# Tuning a nanobody against a dehydrogenase domain

The target is D-isomer specific 2-hydroxyacid dehydrogenase NAD-binding domain-containing protein.

Target sequence: MGHDLIGATVGIVGYGHIGQAVAKILSSFGVTVLIYNRTHYETAYGEYVDWDTLFKTADFVTLHLAAVPETTKIINAETLALMKPTASLINLARGAIVDEEALE

Starting nanobody, numbered sequentially along the chain: QVQLVEYGGGSVQAGGYLRLSCVASGSSISTYAMGWYRQAPGKERELVASITSGGRTLYADSVKGRFTISRDNAKNTVYLQMNSLKPEDTAVYYCAALRLSTGIDFYWGQGTQVTVSS

Computed backbone of the complex, before any changes:
């Protein structure tokens, strides 16, 4: 559950107001932050990467996407298969974003 | 779920020392990364020091060699030993707890005032 965060890589999916606040907190604890977002805002708190790179590299992935038709079940079995066996998914977003059956 | 309370703030002259304590309740801090932040008037809150659940530490450049963070999980307490204090260290000091699990568990304390006079 909780792990030593120094040296960990956290992927942030969705970089609006909440995602940026999360990145700021994580970077202040010495975490490497990777970011996926459609719009690239100027930021000191992480590096933008593509979808596949984020999921393959991260030790933790945290979701901050809006729940809209375009993001409905965007986290699916194929996406989860990219993740390291030891990686954790943190879903603070609305429930429609994750395919619950794929989480088995 | 975690409640944090800071103790040990006060007024000292430059060159002095203080030791801050952060006592946690509600849950054990053993699985949390813990940190001390500070906020001076008109400035943003900034990290001063952090310590992971495994005991690894990180310090802001401005306090390296002067401040020491430590944790005592048995007492559910985190400390900040502040030596060689400068007027620039004047701020409200906040304890924070962070854990990544199925969610982001992040908590602040209420803060304690530290005032360093020249």
């Amino acid at each position: 559950m909780g792990h030593d965060l120094i040296g960990a890589t956290v992927g942030i999916v969705g970089y609006g107001h909440i995602g940026q606040a999360v990145a700021k907190i994580l970077s202040s604890f010495g975490v490497t932050v990777l970011i996926y977002n459609r719009t690239h805002y100027e930021t000191a708190y992480g590096e933008y990467v593509d979808w596949d790179t984020l999921f393959k590299t991260a030790d933790f992935v945290t979701l901050h996407l809006a729940a809209v038709p375009e993001t409905t079940k965007i986290i699916n079995a194929e996406t989860l298969a990219l993740m390291k066996p030891t990686a954790s998914l943190i879903n603070l977003a609305r429930g429609a974003i994750v395919d619950e059956e794929a989480l088995e | 779920q975690v409640q944090l309370v800071e103790y040990g703030g006060g007024s000292v002259q430059a060159g002095g020392y203080l030791r801050l304590s952060c006592v946690a309740s509600g849950s054990s801090i053993s699985t949390y990364a813990m940190g001390w932040y500070r906020q001076a008037p008109g400035k943003e809150r900034e990290l001063v020091a952090s310590i992971t659940s495994g005991g690894r530490t990180l310090y802001a450049d401005s306090v390296k060699g002067r401040f020491t963070i430590s944790r005592d999980n048995a007492k559910n307490t985190v400390y900040l030993q502040m030596n060689s204090l400068k007027p620039e260290d004047t701020a409200v000091y906040y304890c924070a707890a962070l854990r990544l699990s199925t969610g982001i568990d992040f908590y602040w304390g209420q803060g304690t005032q530290v005032t360093v006079s020249s």

All structures and outcomes here are predictions from a structural model, plausible but never measured.

## 1. Position 99

The binder's R99, in CDR3, has no lasting contact with the target, so what does swapping R to N at position 99 do?

Predicted binding is weaker, and the starting design remains the incumbent. The model cannot place the variant reliably, and direct contacts do not explain the loss.

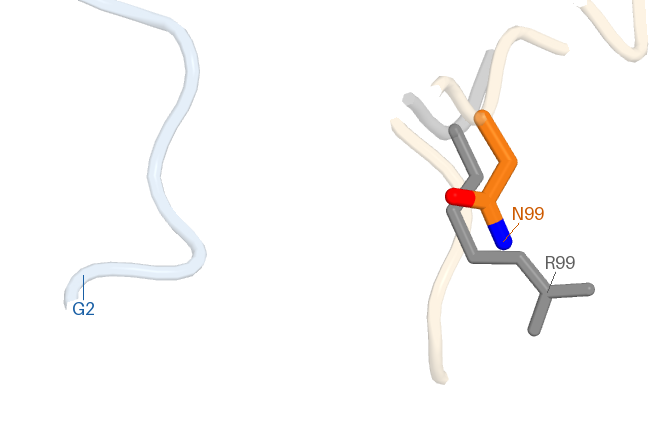
R to N at position 99 near target G2, with the old side chain gray, the new one orange and the target blue. The close-ups each come from a single predicted structure, whose polar contacts are dashed; the text counts only contacts that most of the models share.

## 2. Positions 103 and 104

Binder G103 grazes target I90 and L92, while I104 rests against target V22 and L92. What follows from G to Y at position 103 and I to H at position 104?

The calculation disfavors the pair. No dependable binding arrangement emerges: histidine may be too polar for this greasy patch, or tyrosine too bulky.

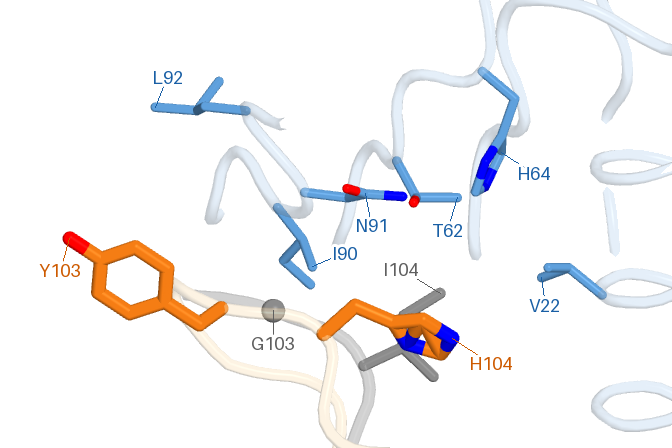
The swaps at 103 and 104, with target V22, I90 and L92.

## 3. Positions 28, 58, 102 and 105

What about S to T at position 28, L to N at 58, T to G at 102 and D to N at 105? Binder L58 skims target S28, F29 and G30, and T102 skims target I90 and N91. The other two make no steady contact.

Computed binding is essentially unchanged, and the incumbent stays. N58 brushes target I6, G102 makes no lasting contact, and binder S50 leaves target F29. These contacts seem to matter little here.

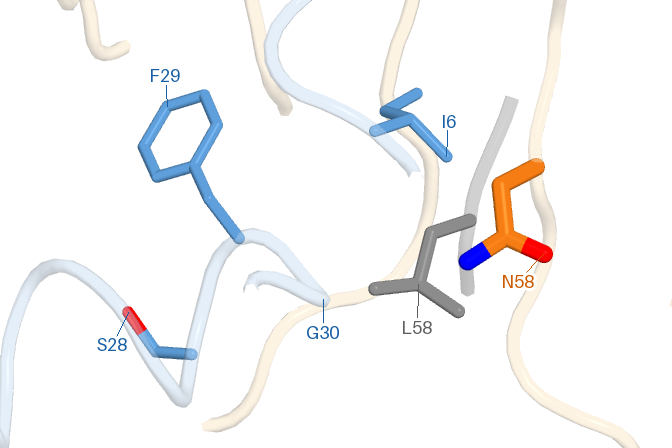
L to N at position 58, with target I6, S28, F29 and G30.

## 4. Position 35

Binder G35 only just reaches target F29. How does G to L at position 35 fare?

By the model, the variant is less likely to bind. Its placement is uncertain, perhaps because leucine needs more room than this site offers.

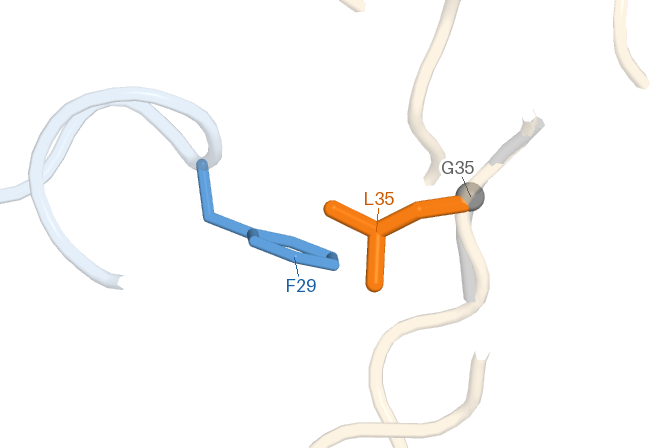
G to L at position 35, overlaid on the earlier pose beside target F29.

## 5. Position 52

In CDR2, T52 hydrogen-bonds to target D4 and lies against D4 and I6. What happens with T to Y at position 52?

Computed binding goes up sharply, making this the incumbent. Y52 spans target L5, I6 and F29 and hydrogen-bonds to the F29 backbone. Binder L47 also gains contact with F29, though Y37 loses its hydrogen bond to target S28. Tyrosine probably suits the site because its ring covers hydrophobic side chains while its hydroxyl finds a polar partner.

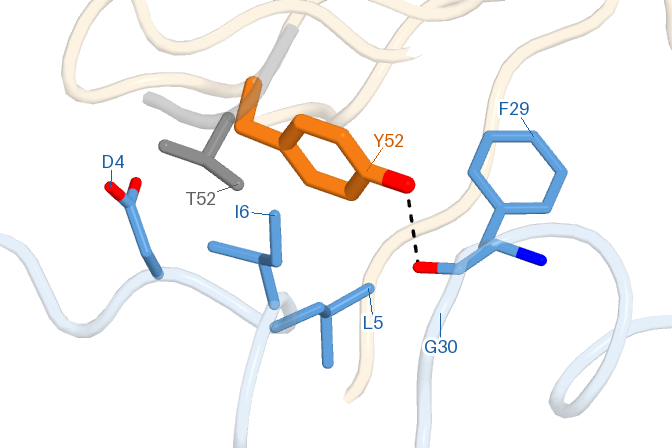
T to Y at position 52, with target D4, L5, I6 and F29.

## 6. Positions 53 and 106

Binder S53 lightly touches target H3 and D4, and F106 leans on target I25. Where do S to G at position 53 and F to V at position 106 lead?

The predicted effect is strongly negative. V106 still meets I25, but G53 holds no contact and binder L47 loses target F29. New contacts with target L26 and N91 do not compensate. Valine may bury less surface, or glycine may loosen CDR2.

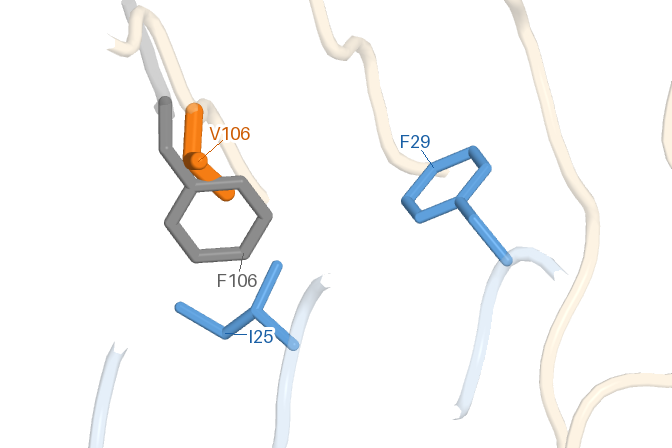
F to V at position 106, with target I25 and F29.

## 7. Positions 58, 100, 104 and 105

Binder L100 nestles among target L5, L26, F60 and I90. L58 now meets target I6, I104 meets target V22 and T62, and D105 has no regular partner. What comes of L to I at position 58, L to R at 100, I to W at 104 and D to W at 105?

Predicted binding is much weaker, and the model finds no convincing complex. Burying arginine's charge in an oily pocket is a plausible cause, though the swaps cannot be separated.

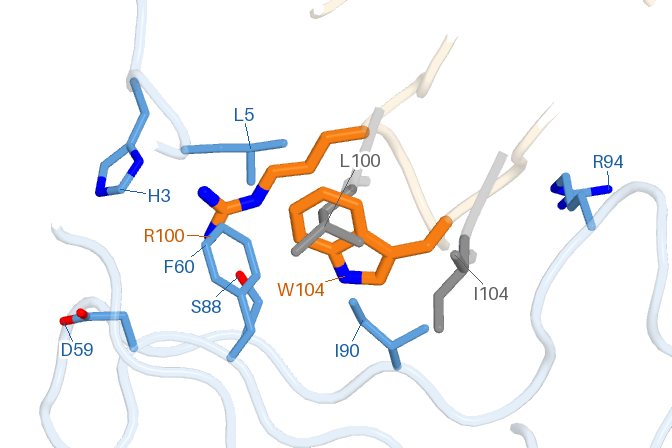
The swaps at 100 and 104, overlaid on the earlier pose with target L5, F60 and I90.

## 8. Positions 58 and 100

With L58 against target I6 and L100 in that same pocket, how do L to H at position 58 and L to W at position 100 compare?

The calculation heavily disfavors them and yields no trustworthy placement. Tryptophan is hydrophobic but may overfill a pocket that fits leucine; histidine could also contribute.

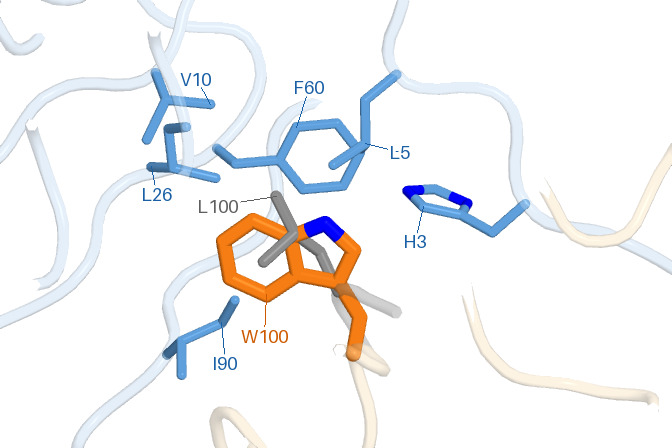
L to W at position 100, with target L5, L26, F60 and I90.

## 9. Positions 53 and 104

Binder S53 grazes target H3 and D4, and I104 contacts target V22 and T62. What is the effect of S to Q at position 53 with I to F at position 104?

Predicted binding is stronger, and both swaps join the incumbent. Q53 lies against target D4 and hydrogen-bonds to the backbone of H3 and L5, while F104 covers target V22, I25 and L26. Either could help: glutamine reaches farther than serine, and phenylalanine offers the helix a broader nonpolar face.

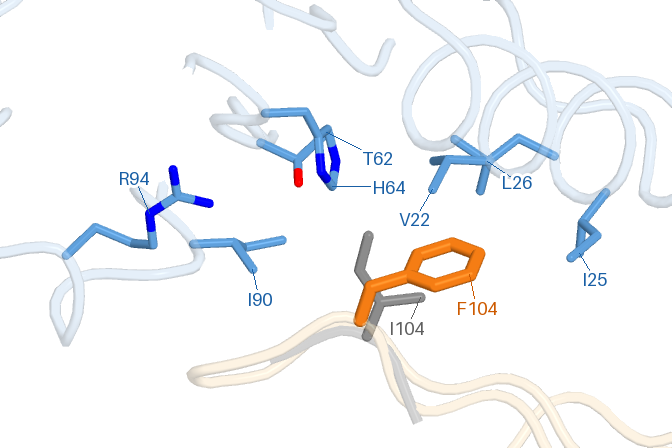
I to F at position 104, with target V22, I25 and L26.

## 10. Positions 35, 54, 101 and 102

The backbone of binder G54 hydrogen-bonds to target D4, and that of T102 to the backbone of target N91. G35 and S101 brush target F29 and I90, respectively. What do G to L at position 35, G to K at 54, S to L at 101 and T to Y at 102 bring?

Computed binding falls steeply, leaving no reliable structure. L35 is already unfavorable alone in step 4, and the other large side chains may distort the loops.

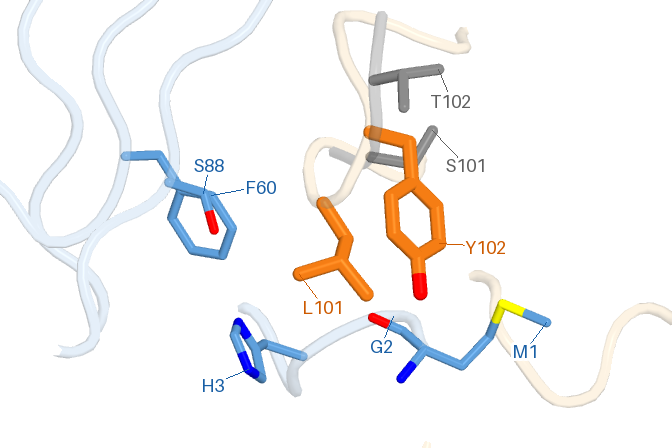
The swaps at 101 and 102, overlaid on the earlier pose with target M1, H3 and F60.

## 11. Positions 52, 100, 101 and 104

Binder Y52 covers target L5, I6 and F29, L100 fills its pocket, S101 skims target I90, and F104 lies on the helix. How does the model respond to Y to L at position 52, L to V at 100, S to R at 101 and F to T at 104?

It finds the variant far less likely to bind and cannot settle its position. Shrinking three hydrophobic anchors together probably leaves too little buried surface.

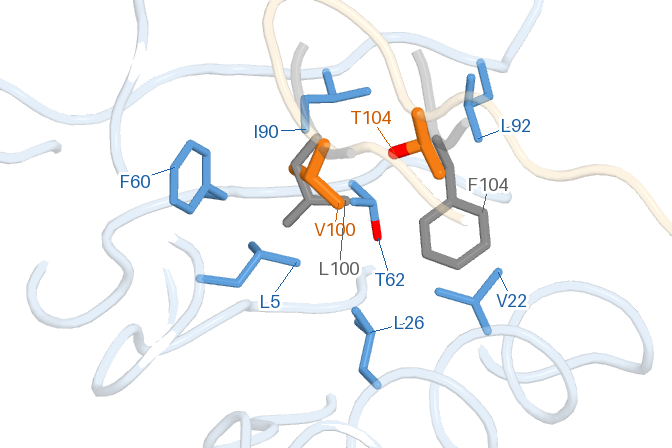
The swaps at 100 and 104, with target L5, V22, L26 and F60.

## 12. Positions 58 and 103

Binder L58 rests on target I6, while G103 just reaches target I90 and N91. What do L to I at position 58 and G to A at position 103 change?

The predicted effect is negative. I58 loses I6 and A103 merely brushes I90, although binder F104 gains target L92. Isoleucine branches closer to the backbone than leucine and may fit less well, but neither swap is tested alone.

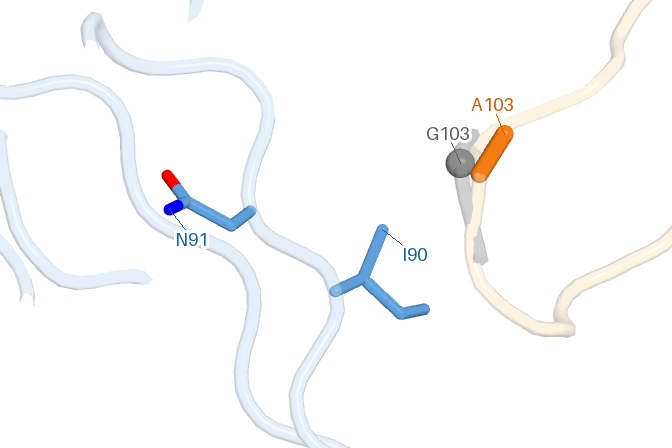
G to A at position 103, with target I90 and N91.

## 13. Positions 52 and 58

Binder Y52 and L58 both touch target I6, and Y52 also holds target L5 and F29. What results from Y to R at position 52 and L to N at position 58?

Computed binding goes far down. R52 keeps only I6, N58 has no stable partner, and binder L47 and Q53 lose their links to target F29 and L5, respectively. Since N58 is tolerated in step 3, albeit in another background, the missing tyrosine is the likelier cause.

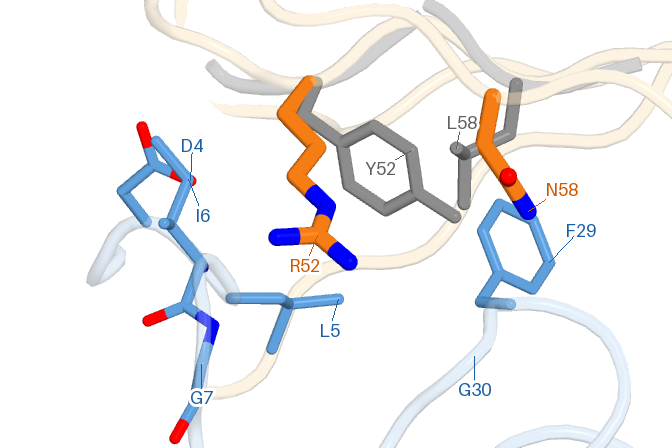
The swaps at 52 and 58, with target L5, I6 and F29.

## 14. Positions 52, 53, 101 and 104

Binder Y52 and Q53 bond to the target's backbone, S101 grazes target I90, and F104 covers target V22, I25 and L26. What about Y to S at position 52, Q to S at 53, S to G at 101 and F to I at 104?

This set is strongly disfavored by the calculation. S52 touches target I6 and hydrogen-bonds to D4, S53 scarcely reaches D4, G101 still grazes I90, and I104 keeps only V22. Binder Y37 and R56 gain hydrogen bonds, which apparently cannot replace the aromatic packing and Q53's bonds.

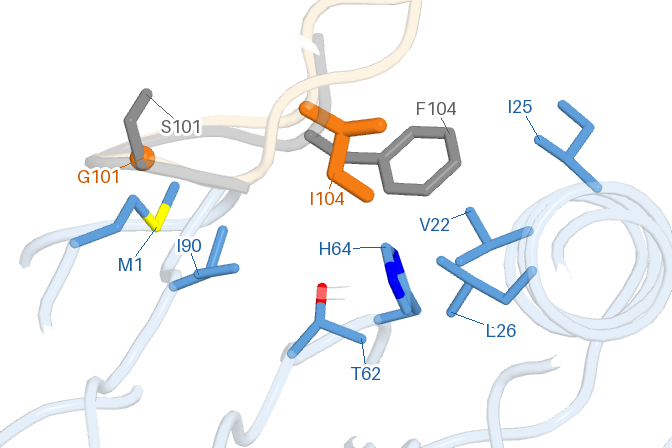
The swaps at 101 and 104, with target V22, I25, L26 and I90.

## 15. Positions 50, 56, 102 and 103

Binder S50 contacts target F29, R56 contacts target I6, T102 pairs with the backbone of target N91, and G103 skims target I90 and N91. Where do S to G at position 50, R to G at 56, T to E at 102 and G to A at 103 take the design?

The calculation favors it, and it becomes the incumbent. E102 forms a salt bridge with target R94, A103 rests on target L92 and R94, and binder F104 gains a backbone hydrogen bond with L92.

In exchange, G50 and G56 contribute little contact, Y52 stops packing against F29, and binder R99 comes near the like-charged R94. The CDR3 gains may outweigh these costs, but no single swap earns the credit: A103 also appears in the disfavored step 12.

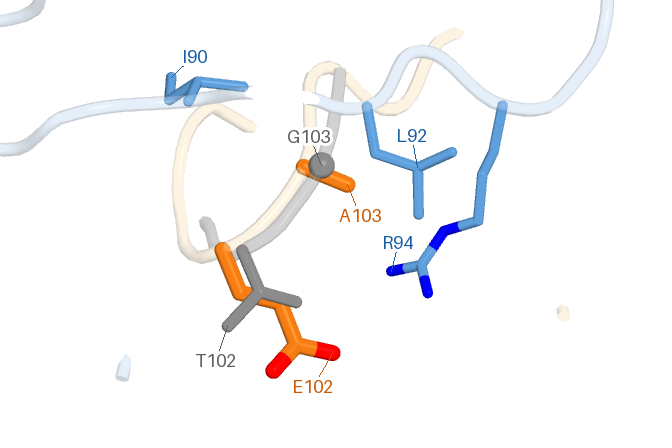
The swaps at 102 and 103 near target I90, L92 and R94, with the old binder overlaid on the new pose.

## 16. Positions 35, 56, 102 and 106

Binder G35 and G56 brush target F29 and I6, respectively, and E102 pairs with target R94. F106 now touches target I25 and A96 and makes backbone hydrogen bonds with R94 and A96. What follows from G to D at position 35, G to R at 56, E to T at 102 and F to V at 106?

Predicted binding is far weaker, with no credible complex. A charge beside F29, the lost salt bridge and the smaller residue at 106 could each contribute.

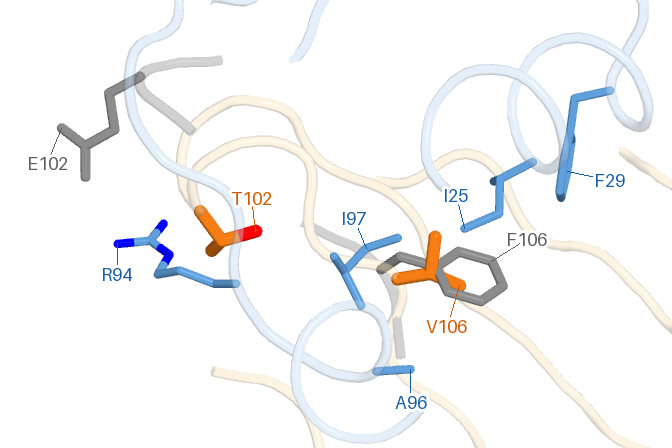
The swaps at 102 and 106, overlaid on the earlier pose with target I25, R94 and A96.

## What this target wants

The best design comes from step 15 and carries the swaps of steps 5, 9 and 15. By the model, it is far more likely to bind than the start, and its interface is confidently predicted.

Final sequence: QVQLVEYGGGSVQAGGYLRLSCVASGSSISTYAMGWYRQAPGKERELVAGIYQGGGTLYADSVKGRFTISRDNAKNTVYLQMNSLKPEDTAVYYCAALRLSEAFDFYWGQGTQVTVSS

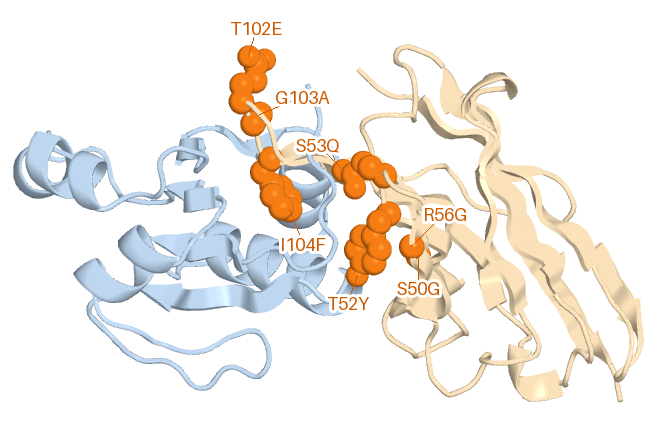
The final complex, with the target pale blue, the binder pale orange and the changed side chains as orange spheres.

The predictions favor a closely fitted hydrophobic core. Binder L100 fills the pocket of target L5, V10, L26, F60 and I90, while L98, F104 and F106 cover the helix around target I25. Binder A33, Y37, L47 and L58 surround target F29.

Around that core, they favor well-placed polar groups. Tyrosine at 52, the only gain traced to a single swap, combines packing with a hydrogen bond. Glutamine at 53 reaches the target's N-terminal backbone, and the backbone at 104 and 106 pairs with target L92, R94 and A96. Acidic binder residues meet the target's positive charges, E102 and D105 at R94 and E44 at K24.

The predictions disfavor leucine at 35 and asparagine at 99. With less certainty, because those swaps come in groups, they also argue against charge at 35, charge or a different size at 100, and giving up the aromatic rings at 52, 104 and 106.